# Review of a minibinder against hydroxypyruvate isomerase

The target was hydroxypyruvate isomerase from Rhodobacterales.

Target sequence: MRIAANITFLDFGVPLAGRARLAHEAGFDGVECLFPYALSTGEMSRALDEMPLALINTPVDDWEDGARGRAAVPGEMATFAAEMQRALDYAKALGVPRIHVMAGKASGARARDRFEANLRAACLAAPEVTMLIEPINSHDAPGYYLNDFDLAADIVERIGLPNLKLQFDTWHARRIHGDPLAVWQRHARLVGHVQISGFENRGAPRPDTAEEAAFYEAVTASGYEGWLSAEYHDRGEGFGWLSELRDRLGRVTMAEA

Starting binder: DKEIVIARDDDYTFVYSLDKERLEARDKDGNLLAYVYISLEDLFSMSTVTLTDEDGNEYVADL

Co-folded model of the target and the binder:
Amino acid sequence: MRIAANITFLDFGVPLAGRARLAHEAGFDGVECLFPYALSTGEMSRALDEMPLALINTPVDDWEDGARGRAAVPGEMATFAAEMQRALDYAKALGVPRIHVMAGKASGARARDRFEANLRAACLAAPEVTMLIEPINSHDAPGYYLNDFDLAADIVERIGLPNLKLQFDTWHARRIHGDPLAVWQRHARLVGHVQISGFENRGAPRPDTAEEAAFYEAVTASGYEGWLSAEYHDRGEGFGWLSELRDRLGRVTMAEA
Amino acid sequence: DKEIVIARDDDYTFVYSLDKERLEARDKDGNLLAYVYISLEDLFSMSTVTLTDEDGNEYVADL
């Protein structure tokens, strides 16, 4: 498993263009960037300097107006198609293999029909890209359509396309369901990308704690070989957890061999 | 799955047939009312679509 820095939130005290280099110097294997669109693909390519960009989100230009994507929002199909095309063009230029498709604020059967139609269309348009859907807790995103891991899993299974996967954020699993390990055990086979933070406060990961250590052991035991991407605001904690996590991942792998 | 539900309301369902490469308007019993040949890509670029049957009846989906 490789460990990424989410450089949208882990800013290293510098503008976006400087963050990937500092993430590399800190020992991360790659980065994710939710909304890289302020930089051209040429600017981002130079900023990355061959650091992998593991994931981007579909653009949300109206975020400040309260929008949280629109893939599940009725009446927005053409706007979603344009946003999806921007994400695909950006991803192709930079070799980004994963796009988080943001559902938006919506509810009910019309929202589900729209979400499934948009997801099917996106997956068929770009079979080489993994489309990800992420459950987001209702306190962080009030009214977000996709606020339940079991709902998200049902949608992934119902669509049944090989390039549609679940994005598993441990913070959202904690806030929605209580126990990230139990949620992992239910849905691990559907997961294409993992985001990590401290379970109690969304600070730095604490792989030294019994609960988080058990989660990382379960992820390793499940055969997940994707990214563990750290998504949190740095509060001066440093990255000592990174070497601790690598050591624990290595011990589990050697113990199973 | 060979069909994608594009839109539905109380009177009609609009379904895209992947095999036939067309959008279909169906009544609530599932009977075909009208269709138009269109690529999935072109359909997803539209804000509305209007299908017209042989009698001139129009069926409008808001997308």

All structures and effects on binding here are a model's predictions, plausible perhaps, but not measured.

Step 1. The mutation D1N, at the binder's N-terminus, was predicted to boost binding. D1 had formed a salt bridge with target R120, whereas the neutral N1 hydrogen-bonded to the backbone of target I159. An amide can donate a hydrogen bond where a carboxylate cannot, which may explain the gain. Although binder L63 lost a backbone hydrogen bond with target E76, this variant became the incumbent, the design on which further mutations were made.

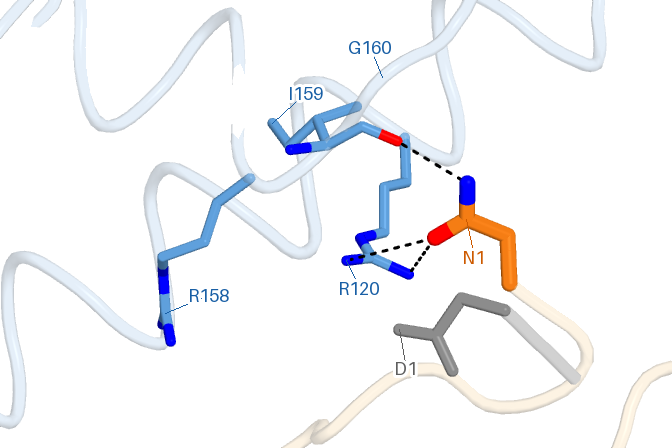
D1N beside target R120, R158, I159 and G160, with the old side chain gray, the new one orange and target residues blue. Throughout, dashed lines are the polar contacts of just the one model drawn; a bond that most other predictions lack is treated as absent in the text.

Step 2. Together, I4L, F44I and L63F were predicted to diminish binding sharply. In the incumbent, I4 on the first strand lay against target A117 and R120, F44 on the helix against target M77, A117, N118 and A121, and the C-terminal L63 against target M77. The variant could not be placed reliably on the target. Keeping these positions hydrophobic was evidently not enough, though no single mutation could be blamed.

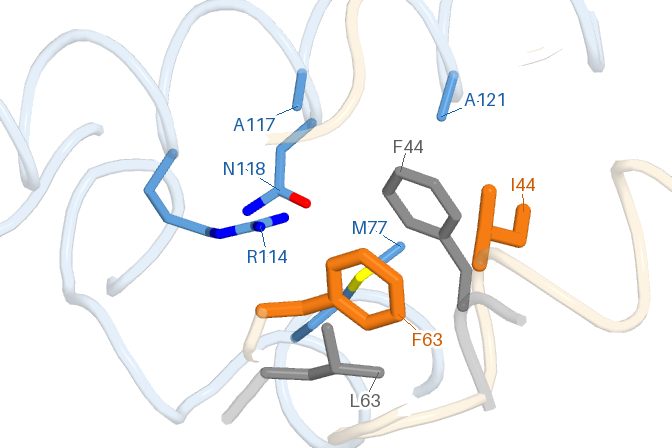
L63F and F44I with target M77, R114, A117, N118 and A121.

Step 3. L40I, in the binder's helix, was predicted to diminish binding greatly. L40 had only grazed target L124, so its contacts did not explain why no dependable complex emerged. Isoleucine branches close to the backbone and may have disturbed the helix or the binder's core.

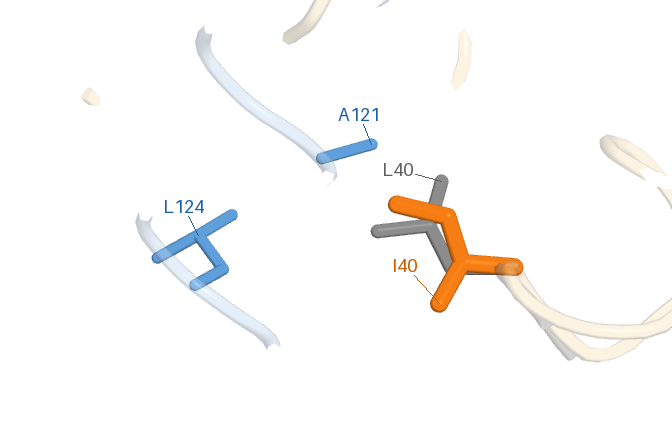
L40I near target A121 and L124.

Step 4. With D62E, in the binder's last strand, predicted binding was essentially unchanged. Both residues hydrogen-bonded to target R114 through their backbone, so side-chain length probably mattered little. The incumbent kept D62.

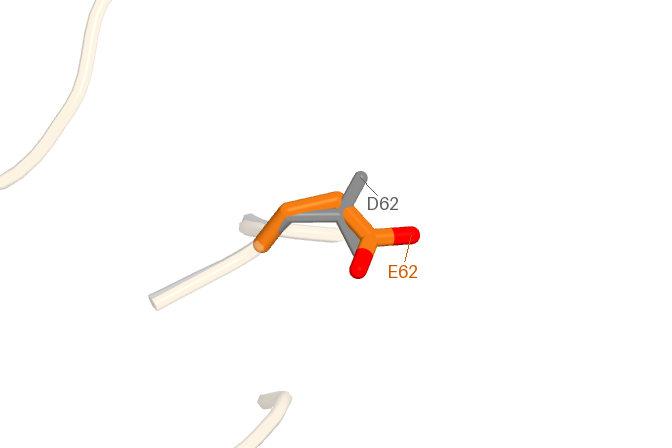
D62E, with no target residue near enough to be drawn.

Step 5. F44R was predicted to diminish binding severely. The phenyl ring had rested on a largely nonpolar patch formed by target M77, A117, N118 and A121, and with arginine the binder found no convincing placement. Burying a charge there would presumably cost hydration without supplying a partner.

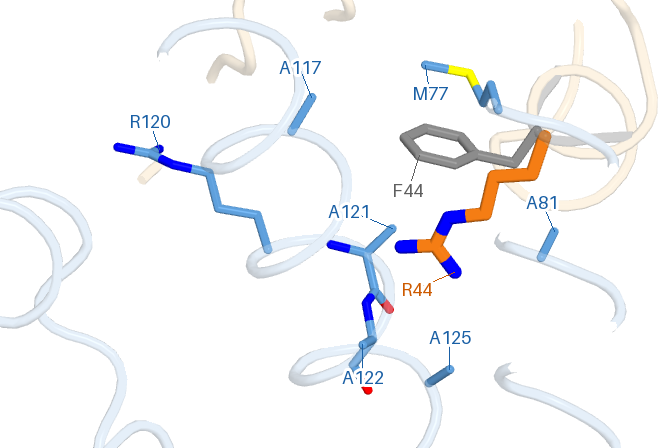
F44R laid onto the incumbent's pose, among target residues including M77, A117, R120 and A121.

Step 6. In the binder's first strand, I4D was predicted to diminish binding steeply. I4 had covered target A117 and R120, whose long side chain offers a hydrocarbon surface as well as a charge. Aspartate left the binding mode uncertain, suggesting that nonpolar packing mattered more here than any attraction to the arginine.

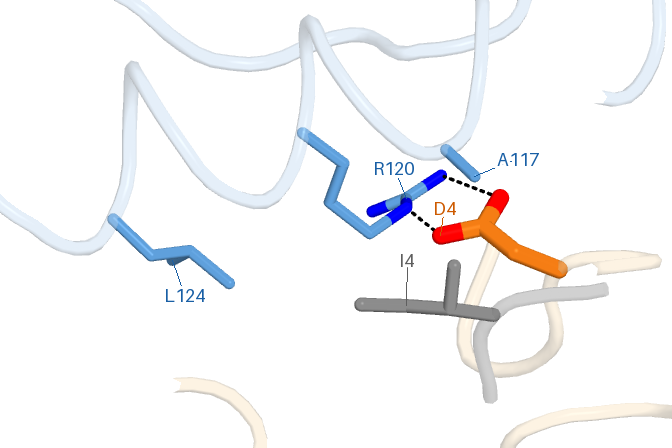
I4D facing target A117, R120 and L124.

Step 7. The loop mutation M46V was predicted to diminish binding by a wide margin. M46 had made only glancing contact with target A78, too little to explain the loss of a well-defined complex. Valine might have altered the loop that follows the binder's helix.

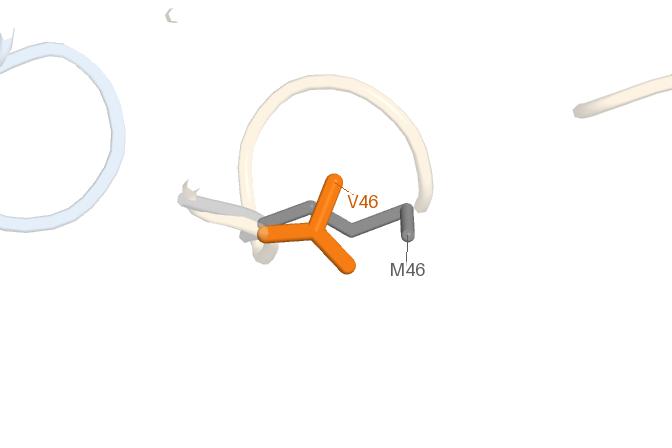
M46V, with no target residue within drawing range.

Step 8. Combining N1D, S17D and F44Y was predicted to diminish binding heavily. No trustworthy arrangement of the two chains emerged. The set removed the amide that had reached target I159, charged a second-strand position with no stable target contact, and added a hydroxyl to the ring facing target M77 and A121. Reversing step 1 probably contributed, but the effects could not be separated.

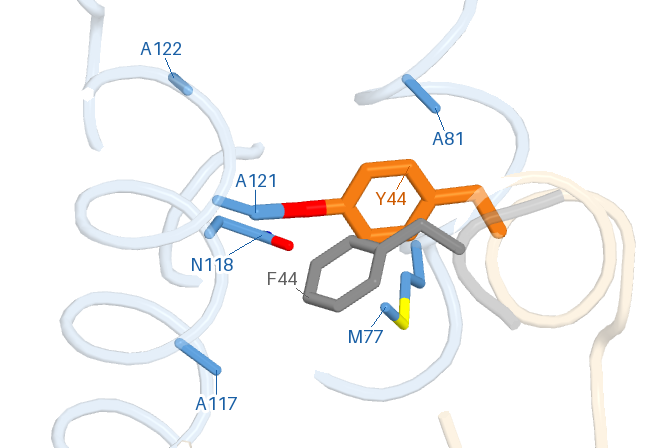
F44Y with target M77, A81, A117, N118, A121 and A122.

Step 9. M46I was predicted to diminish binding. Isoleucine brushed target A78 just as methionine had, so the contacts offered no explanation. Taken with M46V, the result hinted that this binder loop disfavored side chains branched at the beta carbon. M46 stayed.

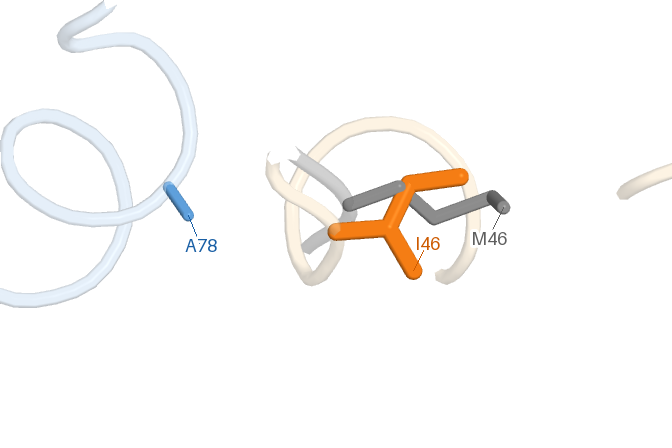
M46I next to target A78.

Step 10. As a set, L18Y, M46L and L63Y were predicted to diminish binding strongly. Binder L18 had leaned on target L124, M46 had skimmed target A78, and L63 had met target M77 while its backbone bonded to M77 and R114. The variant had no reliable bound position. Either tyrosine could have been too bulky or polar, or the loop could have needed its methionine.

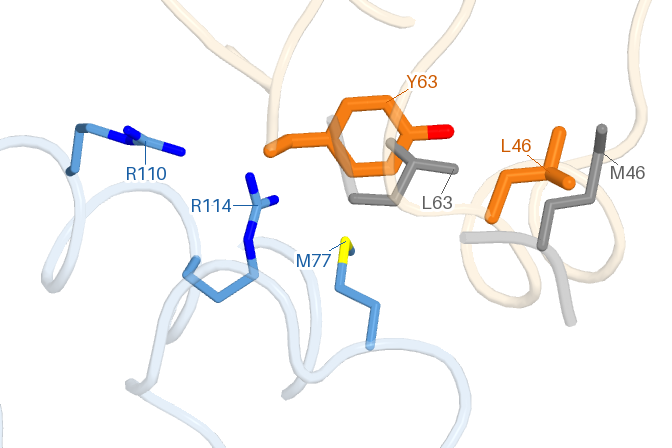
L63Y and M46L with target M77, R110 and R114.

Step 11. V5K, F44G and D62Q, made together, were predicted to diminish binding drastically. V5 had lightly touched target D113 and A117, and D62 had bonded to target R114 through its backbone. The model could not settle on a complex. Glycine was the likeliest cause, since it removed the ring covering target M77 and A121 and tends to weaken helices, but it was not tested alone.

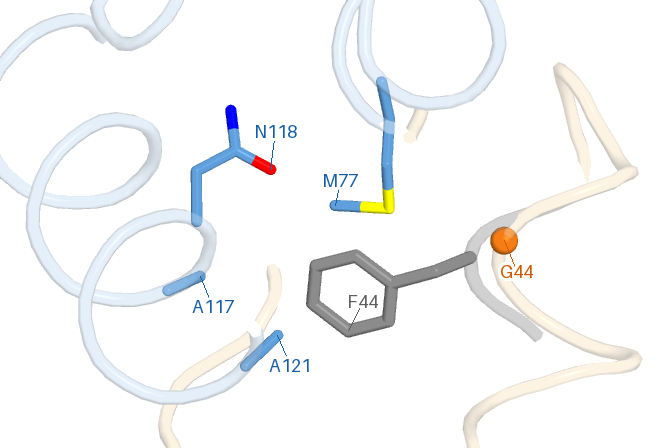
F44G superimposed on the incumbent's pose, with target M77, A117, N118 and A121.

Step 12. F44W was predicted to boost binding, and the variant became the incumbent. Tryptophan kept the contacts with target M77 and A121, gave up A117, and reached F80, A81, M84 and A122. It also hydrogen-bonded to target N118, against which phenylalanine had merely rested. The larger indole apparently filled the space between the target's helices more fully while offering its NH to a polar neighbor. Elsewhere, the backbone of binder N1 gained a hydrogen bond to target R120.

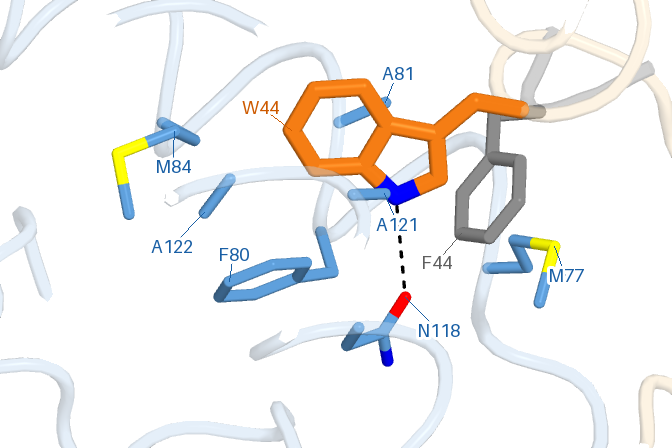
F44W among target M77, F80, A81, M84, N118, A121 and A122.

Step 13. L18V, in a binder loop, was predicted to diminish binding greatly. Leucine had lain against target L124, while valine made no lasting contact, probably because it was too short. Binder N1 also lost its backbone hydrogen bond to target R120, and a bond gained between the backbone of binder D62 and target R114 did not compensate.

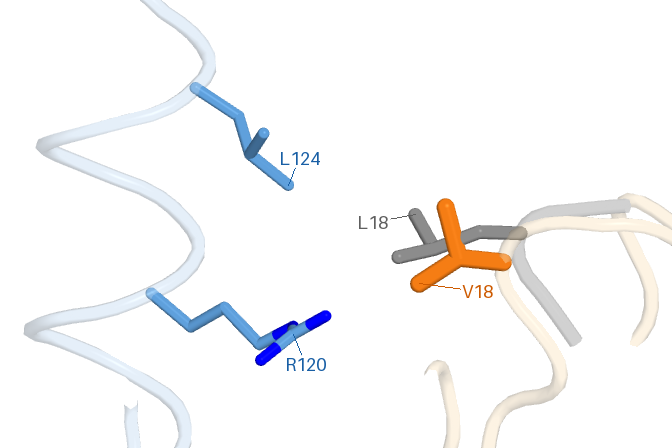
L18V near target R120 and L124.

Step 14. The combination of A7T, W44F and L63N was predicted to diminish binding sharply. T7 grazed target R110 as well as R114, and N63 still touched target M77 but shifted its backbone pairing from M77 to G75. F44 returned to its smaller footprint without the hydrogen bond to target N118, and binder L40 lost the contact it had by then formed with target A121. Given step 12, losing tryptophan likely explained part of the decline.

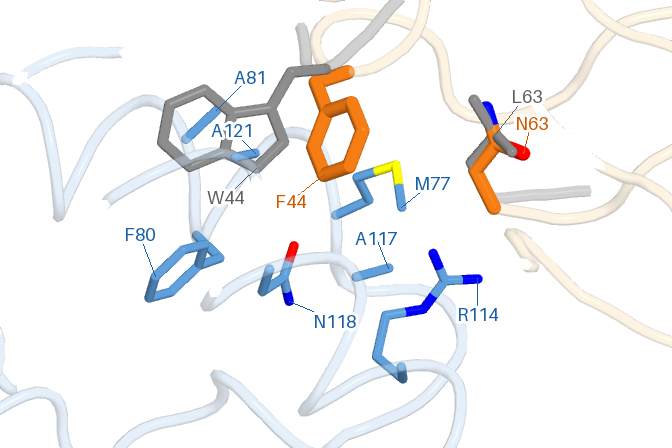
W44F and L63N with target residues including M77, F80, R114, N118 and A121.

Step 15. A7E, L18W and W44D were jointly predicted to diminish binding severely. No credible docking remained. Binder A7 had sat at the edge of target R114, and L18 against target L124. Replacing the indole with a small charged group in the mostly nonpolar pocket seemed the most damaging change, though the other mutations could also have hurt.

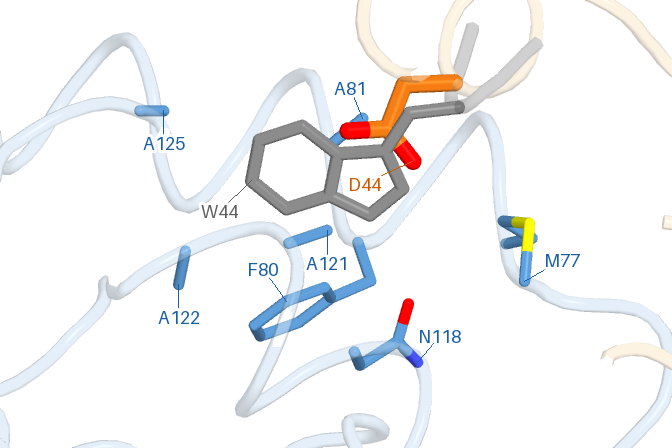
W44D laid onto the incumbent's pose, with target residues including M77, F80, N118 and A121.

Step 16. Introducing V5F, A7K and L40M was predicted to diminish binding substantially. F5 retained the contact with target D113, and M40 the one with target A121. K7, however, brought a positive charge close to target R110, where alanine had only brushed target R114. Repulsion was a plausible cause, although the other side chains might also have fitted poorly.

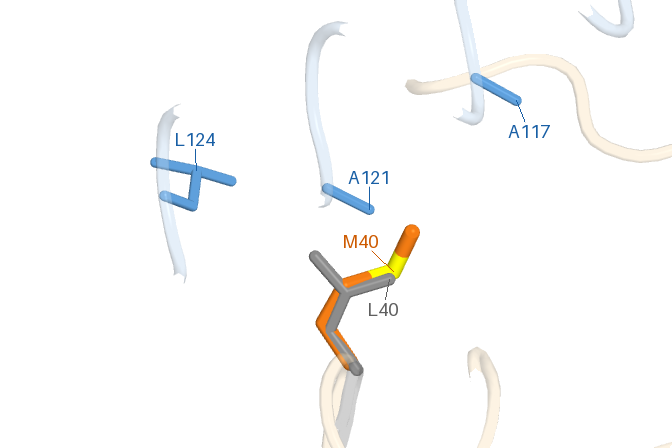
L40M beside target A117, A121 and L124.

Step 17. Made together, I4M, S47F and L63K were predicted to diminish binding steeply. Binder I4 had covered target A117 and R120, S47 had skimmed target A78, and L63 had engaged target M77 and R114. The variant's position on the target was unresolved. Lysine near that arginine may have been unfavorable, but its effect was not isolated.

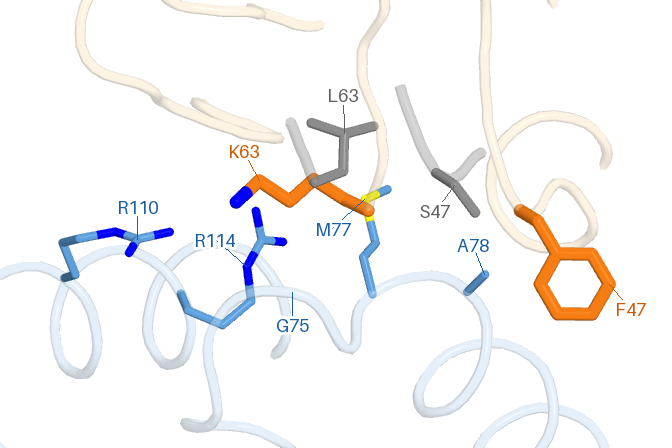
L63K and S47F with target G75, M77, A78, R110 and R114.

Step 18. In combination, I6M, S45K and L63F were predicted to boost binding greatly, and all were kept. M6 preserved the backbone hydrogen bond to target R114 and added packing against target M77. F63 retained leucine's contacts with both, and its backbone pairing extended to target G75 and E76. K45 only grazed target A78, where serine had also brushed A81. Closer enclosure of target M77 and fuller pairing with the adjoining loop may have driven the gain, but no mutation could be credited alone. L63F had also appeared in step 2, so that loss probably involved its companions or the earlier background.

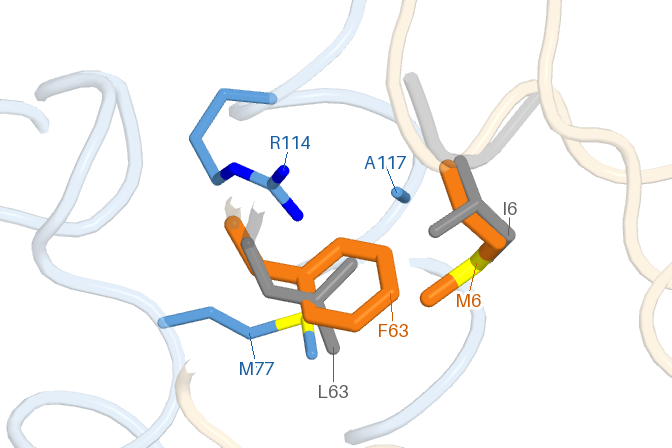
L63F and I6M around target M77, R114 and A117.

The design from step 18 was the best overall. It carried D1N, I6M, F44W, S45K and L63F, had a confidently modelled interface, and was predicted to bind far better than the starting binder.

Final binder: NKEIVMARDDDYTFVYSLDKERLEARDKDGNLLAYVYISLEDLWKMSTVTLTDEDGNEYVADF

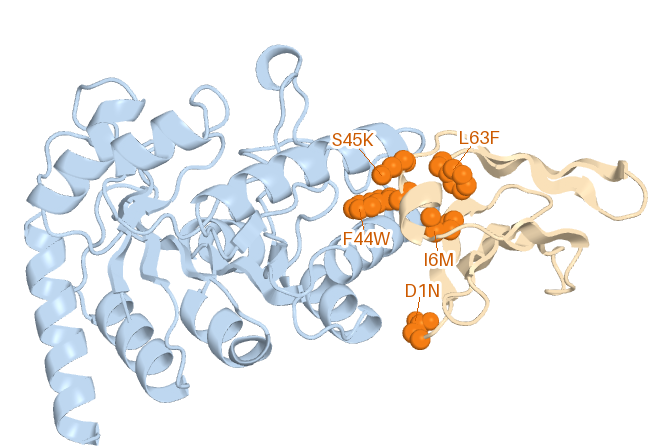
The whole final complex, with the target pale blue, the binder pale orange and side chains that differ from the start as orange spheres.

Against this target, the predictions favored tryptophan at binder position 44, set among target M77, F80, A81, M84, A121 and A122 and hydrogen-bonded to N118. Around it they favored nonpolar side chains: binder I4 on target A117 and R120, L18 on target L124, L40 on target A121, and M6 and F63, which arrived together, on target M77.

Polar contacts came largely from the binder's backbone, with N1 and E3 bonding to target R120, M6 and F63 to target R114, and F63 to target G75, E76 and M77. Asparagine was preferred to aspartate at binder position 1. Target D113 packed against binder V5 and formed a salt bridge with binder R8, which was never varied.

The predictions argued against a charge at binder position 44, an acid at 4, a shorter side chain at 18, and beta-branched replacements for L40 or M46, even when those residues hardly met the target. More tentatively, they disfavored lysine at binder positions 7 and 63, near target R110 and R114.